The target is PmgT, from Alphaproteobacteria.

Target sequence: MMNVRNIRFSGPMVRALLDGRKTQTRRVLTIPRDYSHAVVSRRGSDGPRYVQLTPSSDYVSARQAPRTCATGDLLWVREAWRTPESLDHLSPKQIEARCKELGYHGPWCPRVTEADNHAHQWLGGDGFREGEPVGRFRASMHMPRWASRITLNVTDVRVQRLQEISEADAKAEGIRPLPMQSETDSSAWWESDYGENQARTPVASFRKLWNSLNDKRDNGWDTNPLVIAVSFEVIKANVDTVLSEVAA

Starting binder sequence: SILEAIRRIVTMKPAEAYQELERLLKELGLTPIQRYEVHEMLSSREPPEEIARRAEELAAKARARR

Backbone model:
């Protein structure tokens, strides 16, 4: 059973997706009070479940972990964005309606994605041109499905402690060799994006990245939280385009 | 040729260019995801030569899958 869900990424992580270097992401799982473990089936088709086990295994109860995903799901990516300034007073739903009036063909509506400062369909209708002023910042949580340009096809799901991440997994999270060129040590440093989170190993760089994104929720690296580790294939297309190809 | 068609398309008004490119790509047998890719190249102002080359590559892939 395939579900369509959304997922938010920061600008650096969106760039890692677009570069093809990010094929995994980790999100915190919090076991509810009345449960003791989180598990995922070998096939991953059901996603994570919270289970209650007694020391003697006399009773097992389970419930689906909410706001997670399973192998085979599609995740449409939300990222920070802008529209033409003339649309600043409109909600995303109103923007869609206005763009249809202007001759745009969804899912193609004029927008700028913050991660790469890339204009999409800016000149695709009769109302905007290259020099048109770019409007206000819109947070990723407000990006509508029609504005999303990246879809993730979930290929694997694991439950693990954060610190169980391997060096290979840290690279799959988007950590890469620092491109700077010291003849004596150029390949010895790792980074997350444009020199951020530099460290001597991929995992050390990922630790810095994790803390930069998660320390304010008491989920920092040192707390070693439980995570869902999601592996995926990146498709550079809107999820409704992906769905129309599957249905064909 | 595909390159000649792309060169005409880039001179059109945006809404017309979209419609004409979509028609061309459907005639070439591209899938929805493949057409999405080519439209993104147009909207990013890639050179017409590169857009045409990519459209030809994708058309060949689409034919191989039939």
């Amino acid at each position: 059973m395939m579900n369509v869900r959304n997922i938010r990424f920061s600008g650096p992580m969106v760039r890692a997706l677009l570069d093809g270097r990010k094929t995994q992401t980790r999100r915190v799982l919090t076991i509810p009070r009345d449960y003791s473990h989180a598990v995922v089936s070998r096939r991953g088709s059901d996603g994570p479940r919270y289970v209650q086990l007694t020391p003697s295994s006399d009773y097992v109860s389970a419930r689906q972990a909410p706001r997670t995903c399973a192998t085979g799901d599609l995740l449409w990516v939300r990222e920070a964005w802008r529209t033409p300034e003339s649309l600043d007073h409109l909600s995303p739903k109103q923007i869609e309606a206005r763009c249809k009036e202007l001759g745009y063909h969804g899912p193609w509506c004029p927008r700028v994605t913050e991660a790469d400062n890339h204009a999409h369909q800016w000149l695709g209708g009769d109302g905007f041109r290259e020099g048109e002023p770019v409007g206000r910042f819109r947070a990723s949580m407000h990006m509508p499905r029609w504005a999303s340009r990246i879809t993730l096809n979930v290929t694997d799901v694991r439950v693990q402690r954060l610190q169980e991440i391997s060096e290979a997994d840290a690279k799959a999270e988007g950590i890469r060799p620092l491109p700077m060129q010291s003849e004596t040590d150029s390949s010895a440093w790792w980074e997350s994006d444009y020199g951020e989170n530099q460290a001597r190993t991929p995992v050390a760089s990922f630790r810095k990245l994790w803390n930069s994104l998660n320390d304010k929720r008491d989920n920092g690296w040192d707390t070693n939280p439980l995570v869902i580790a999601v592996s995926f294939e990146v498709i550079k297309a809107n999820v409704d385009t992906v769905l129309s190809e599957v249905a064909a | 040729s595909i390159l000649e068609a792309i060169r005409r398309i880039v001179t059109m008004k945006p809404a017309e260019a979209y419609q004409e490119l979509e028609r061309l790509l459907k005639e070439l047998g591209l899938t929805p995801i493949q057409r999405y890719e080519v439209h993104e190249m147009l909207s990013s102002r890639e050179p017409p030569e590169e857009i045409a080359r990519r459209a030809e590559e994708l058309a060949a892939k689409a034919r191989a899958r039939r």

All structures and outcomes described here are computational predictions, not measurements.

The first design makes the edit Y36V, which is predicted to impair binding severely. Y36 sits on the binder's third helix and lies against target W108, A237, N238 and T241. With valine there, the binder has no reliable placement on the target. A short, branched side chain probably cannot span the surface that tyrosine covers.

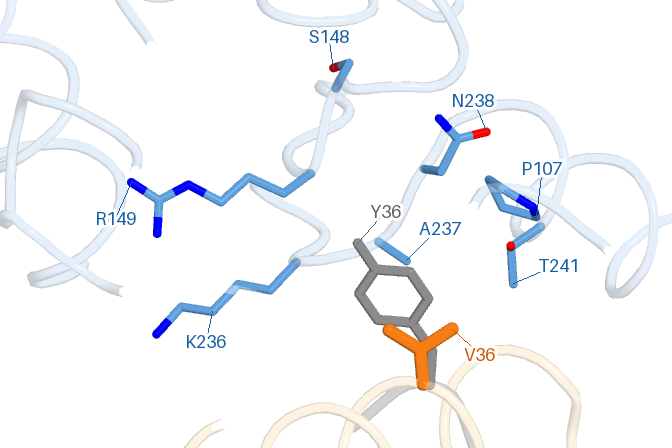
Y36V near target A237, N238 and T241, with the old side chain in gray, the new one in orange and target residues in blue. Each close-up shows one of several predicted models, with close polar atoms joined by dashes; only those that persist from model to model count as bonds in the text.

I33R also brings a large predicted loss. Binder I33, early in the same helix, nestles against target I235, V242 and E245, and its backbone hydrogen-bonds to E245. The arginine variant forms no convincing complex, plausibly because a long, charged side chain suits this largely nonpolar patch poorly. Isoleucine stays.

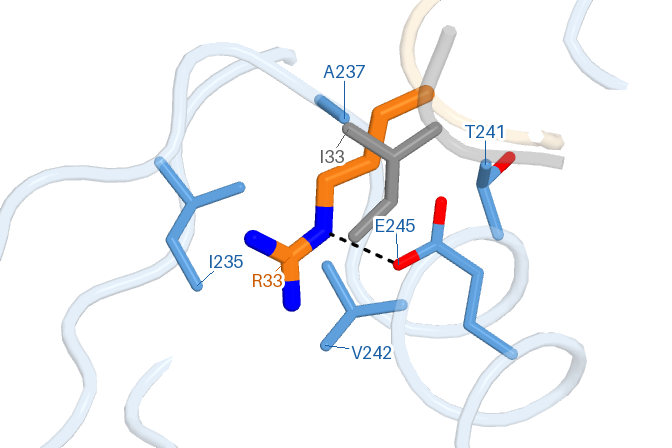
I33R beside target I235, V242 and E245.

With Y36I, the design is expected to be a far weaker binder. Its docking becomes uncertain, leaving no dependable substitute for tyrosine's contacts around target W108 and N238. Isoleucine is bigger than valine and strongly hydrophobic, so hydrophobicity alone seems insufficient here.

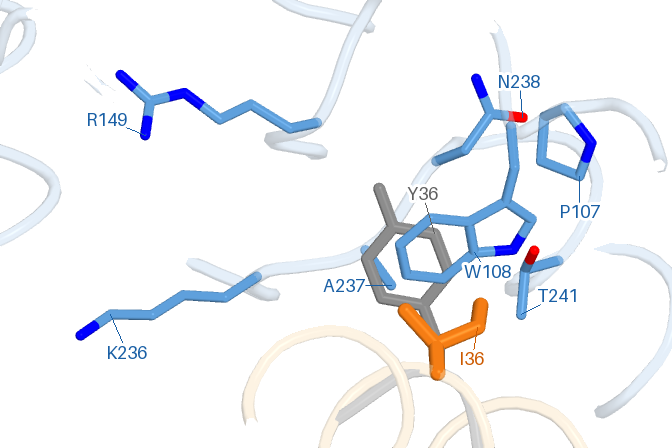
Y36I laid onto the earlier design's pose, with target W108, A237, N238 and T241.

Q19R, on the binder's second helix, leaves predicted binding essentially unchanged. Neither glutamine nor arginine keeps up a contact with the target, so the added charge apparently finds no partner. The edit is not kept.

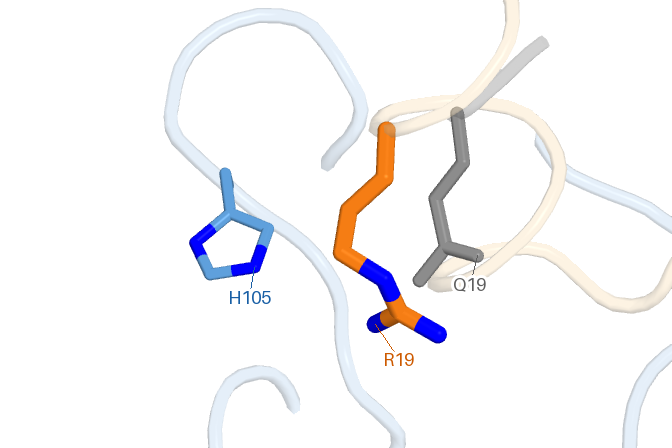
Q19R, with target H105.

Y18R makes little predicted difference. Binder Y18, also on the second helix, leans on target W108, and arginine does the same, as its long chain and flat guanidinium group allow. Binder P14 picks up a contact with target G125, without a net benefit. The starting design remains the parent sequence.

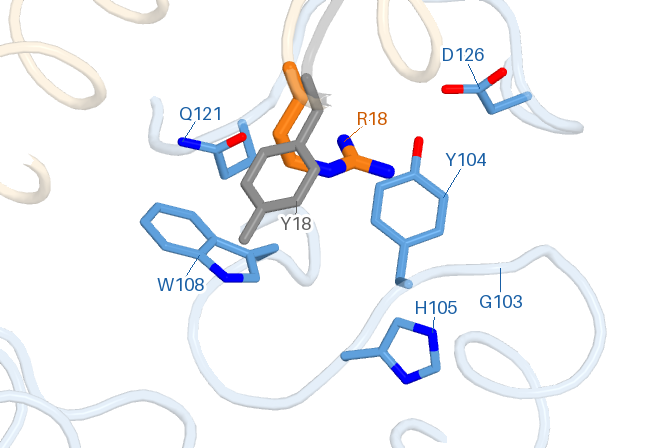
Y18R near target Y104, H105 and W108.

Y36F is predicted to destabilize the complex greatly. Only a hydroxyl is removed, yet the binder no longer settles into a trustworthy position. Tyrosine shows no hydrogen bond to the target here, so the contacts do not explain the size of the loss, though the hydroxyl's reach or polarity may matter.

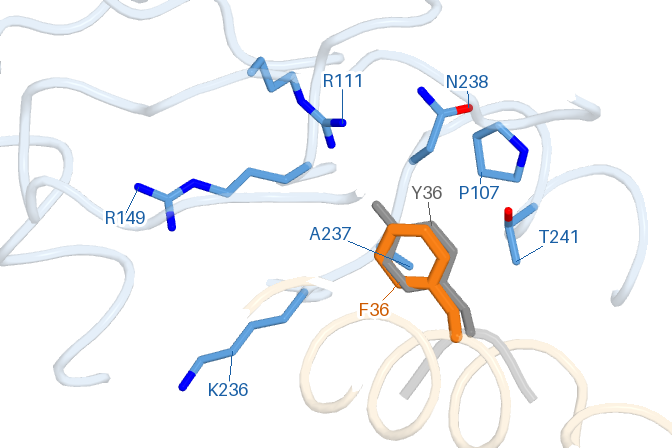
Y36F among target P107, R149, N238 and T241.

A steep predicted loss follows from Y36H as well. Histidine offers a ring and polar atoms, but no credible arrangement replaces tyrosine's fit against target W108, A237, N238 and T241. Its smaller ring may simply fall short, and tyrosine is retained.

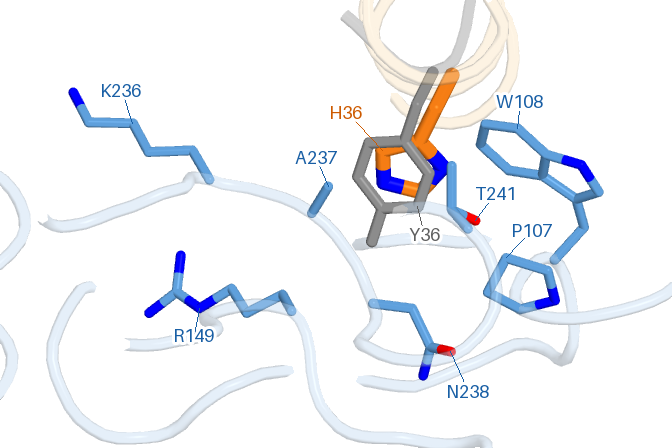
Y36H with target W108, A237, N238 and T241.

Pairing Y36L with E40F is predicted to diminish binding sharply. Binder E40, one helical turn beyond Y36, rests on target W108 and hydrogen-bonds to target H120. Phenylalanine cannot make that bond, leucine gives up the ring at 36, and the resulting complex is poorly defined. Either edit could be responsible, and neither is kept.

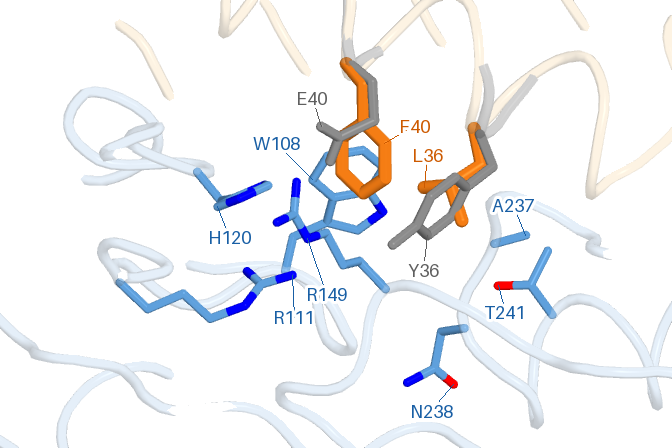
Y36L and E40F laid onto the earlier design's pose, near target W108, H120 and N238.

K26E is predicted to improve binding. This second-helix position has no persistent contact with the target before or after. Elsewhere, binder P14 gains a contact with target D126 and binder A15 with target G103, while the salt bridge from binder R45 to target E130 disappears. The charge reversal may act through longer-range electrostatics or a small adjustment in docking, but no direct contact accounts for the gain. E26 enters the parent sequence.

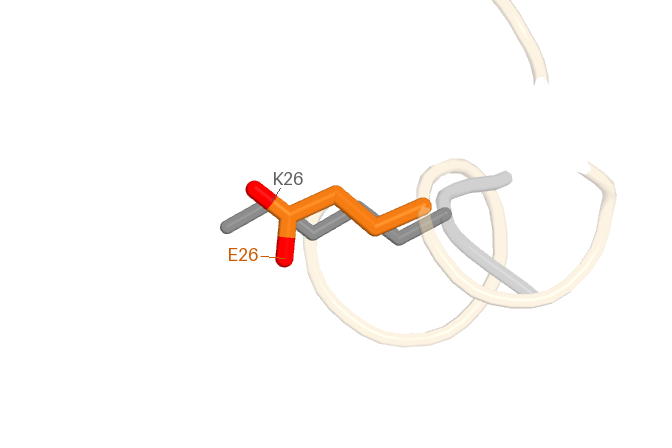
K26E, with no target residue close enough to be drawn.

Together, Y36W and E40D are predicted to stabilize the complex. In the parent sequence, Y36 touches target P107, W108, K236, A237, N238 and T241. Tryptophan covers much the same surface, extends to target R149 and hydrogen-bonds to the backbone of target K236, a natural role for the indole NH. Binder D40 stays against target W108, but now touches and hydrogen-bonds to target H118, where E40 bonded to H120. Binder S43 loses a hydrogen bond to the backbone of target Q121.

The larger ring and shorter acid may complement each other, although their contributions cannot be separated. Both edits are carried forward.

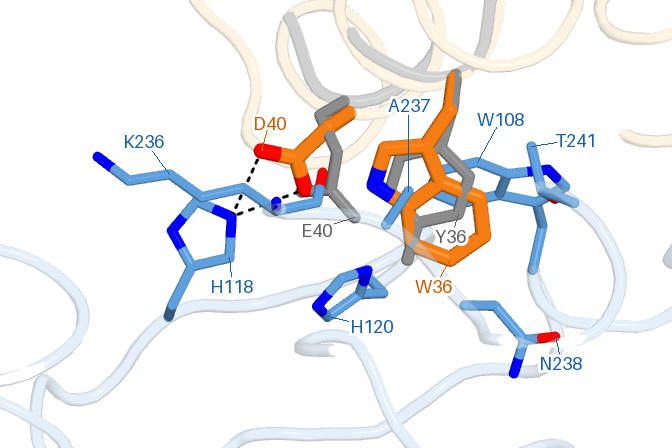
Y36W and E40D with target W108, H118, H120 and K236.

Combining T31K with the reversion W36Y gives a large predicted loss. Binder T31, in the loop before the third helix, touches and hydrogen-bonds to target E245. The design replaces both this threonine and the indole that bonds to target K236, and its binding mode becomes doubtful. Tyrosine was tolerated earlier, but alongside E40, so the cause could be the lysine, the pairing of Y36 with D40, or both. The parent sequence keeps T31 and W36.

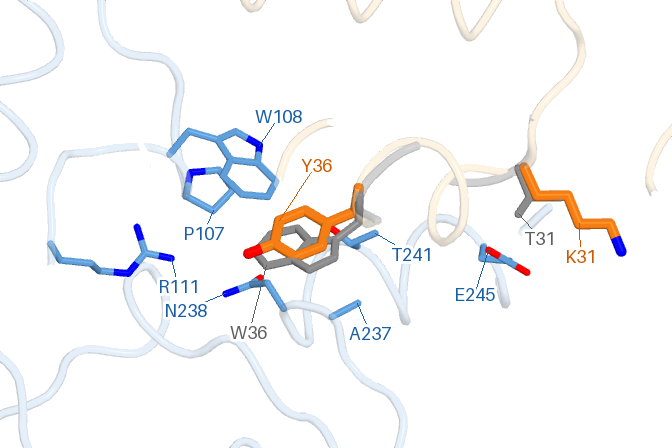
W36Y and T31K laid onto the earlier design's pose, with target W108, N238 and E245.

S44A is predicted to be about neutral. On the binder's third helix, serine only grazes target H118 and A119, as does alanine, so the hydroxyl seems dispensable. A new hydrogen bond from binder S43 to target H120 brings no clear advantage, and S44 stays.

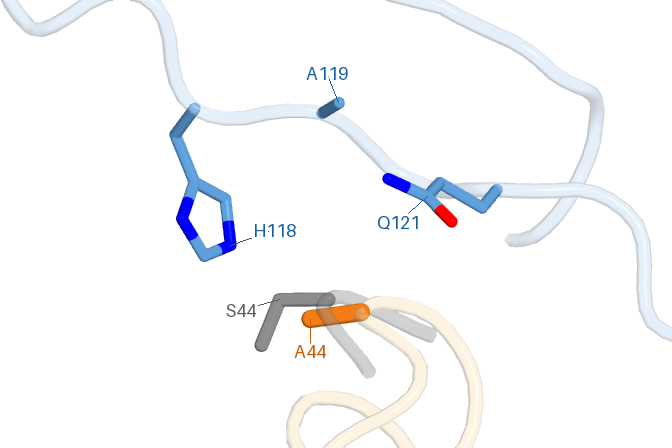
S44A near target H118, A119 and Q121.

The I33V design is expected to bind about as well as the parent sequence. Valine keeps the contacts with target I235, V242 and E245 and also meets A237, though the backbone hydrogen bond to E245 is lost. Set beside I33R, this suggests that the patch accepts a slightly smaller side chain if it is still nonpolar. The edit is not adopted.

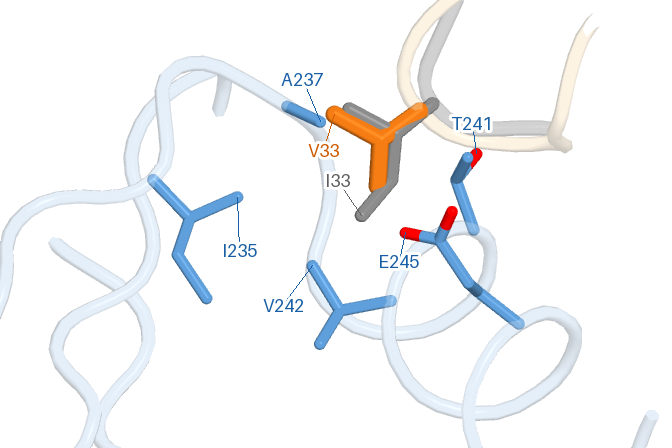
I33V against target I235, A237, V242 and E245.

S43N is predicted to boost binding. At this third-helix position, both side chains lie against target W108 and H120, and the main chain hydrogen-bonds to that of target Q121. Asparagine gives up serine's packing against Q121, which binder R45 now touches, while binder T31 loses its packing against target E245. The amide adds no hydrogen bond of its own to the target, so the gain may reflect a subtle change in fit. N43 joins the parent sequence.

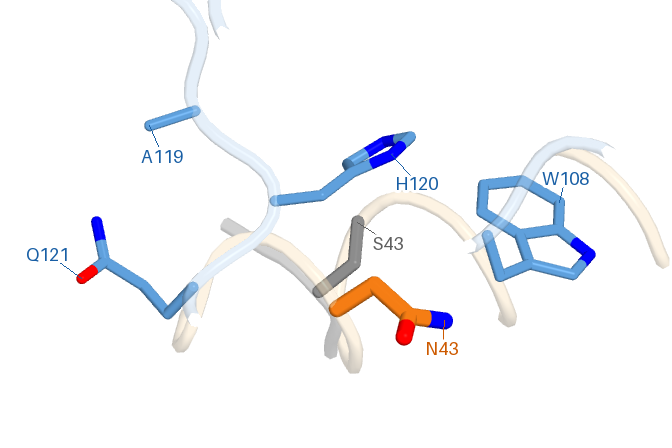
S43N beside target W108, H120 and Q121.

A15N and P32K together yield neither a predicted gain nor a loss. On the second helix, N15 preserves alanine's contact and main-chain hydrogen bond with target G103. At the start of the third helix, P32 rests against target E245. Lysine keeps that contact, touches target S244 and hydrogen-bonds to its backbone, and bonds to E245 through its own backbone NH, which proline lacks. However, binder T31 and I33 lose their hydrogen bonds to E245, so the exchange may simply cancel out. Neither edit is carried forward.

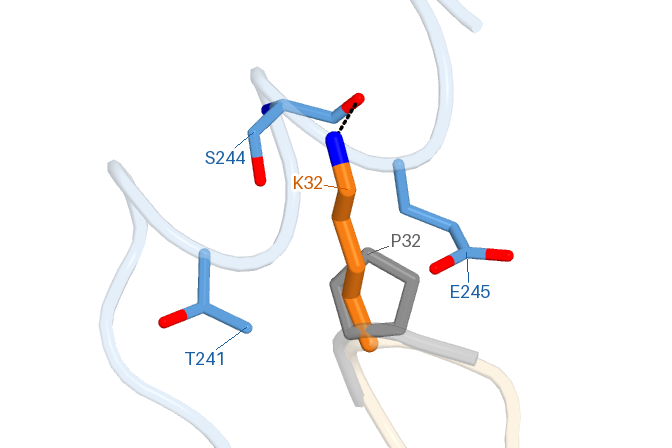
P32K with target T241, S244 and E245.

Predicted binding holds steady with Y18F. Both rings sit against target H105 and W108, which suggests that this hydroxyl contributes little, in contrast to the same substitution at binder position 36. Y18 remains.

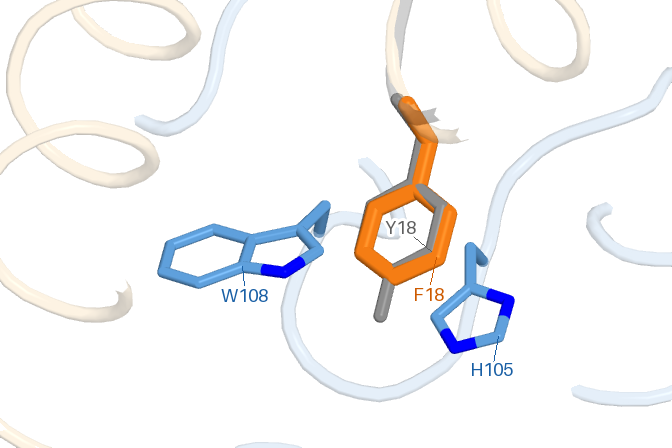
Y18F next to target H105 and W108.

R45K has no appreciable predicted effect. From the loop after the binder's third helix, either long, basic side chain reaches target Q121. The guanidinium group appears to have no special role in this parent sequence, which is left as it is.

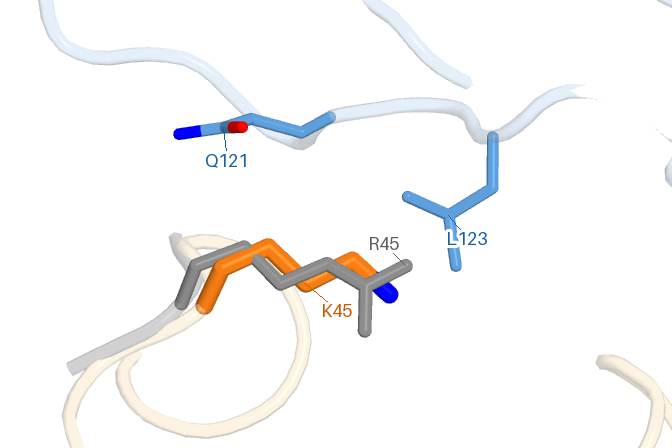
R45K near target Q121 and L123.

W36L with R45L is predicted to impair binding heavily. The binder shifts on the target: L36 merely brushes target R129, having left tryptophan's site altogether, while L45 trades target Q121 for L87, R98, C99, Y104 and W108. Binder P14 and A15 lose their respective contacts with target Y104 and G103, including the main-chain hydrogen bond. Loss of the indole is a likely cause, given the other small residues tried at 36, but the new leucine at 45 may also favor the displaced arrangement. Both edits are discarded.

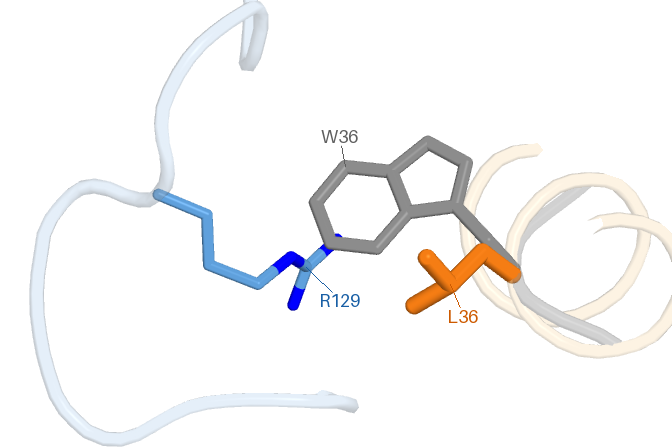
W36L with target R129, the old binder laid onto the new pose.

The best design overall carries K26E, Y36W, E40D and S43N. It has a confidently modelled interface and is expected to be a far stronger binder than the starting design.

Final binder sequence: SILEAIRRIVTMKPAEAYQELERLLEELGLTPIQRWEVHDMLNSREPPEEIARRAEELAAKARARR

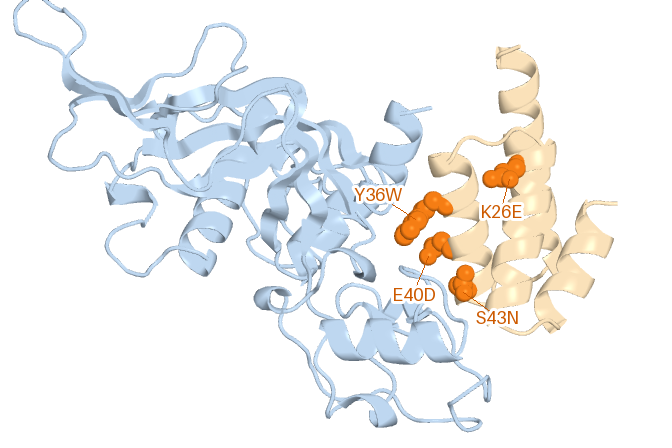
The whole final complex, with the target in pale blue, the binder in pale orange and the side chains that differ from the start as orange spheres.

Against PmgT, the predictions favor an interface carried by the binder's third helix, with binder Y18, W36, H39, D40 and N43 gathered around target W108. Position 36 appears to need a large aromatic side chain with a polar group. Tyrosine serves alongside E40, and tryptophan paired with D40 does better, with the indole bonding to the backbone of target K236 and the aspartate, in the final complex, to target H118 and H120. Position 33 suits a branched nonpolar residue, isoleucine or valine, against target I235 and V242, while nearby binder groups offer hydrogen bonds to target E245. Asparagine is preferred to serine at 43, and glutamate to lysine at 26, although that position lies off the interface.

Binder positions 15, 18, 19, 32 and 44 tolerate the substitutions tried, and 45 accepts lysine, all without predicted gain. The predictions argue against aliphatic residues, phenylalanine or histidine at 36, and against arginine at 33. T31K, E40F and R45L also warrant caution, though each appears only alongside an edit at 36 and cannot be blamed on its own.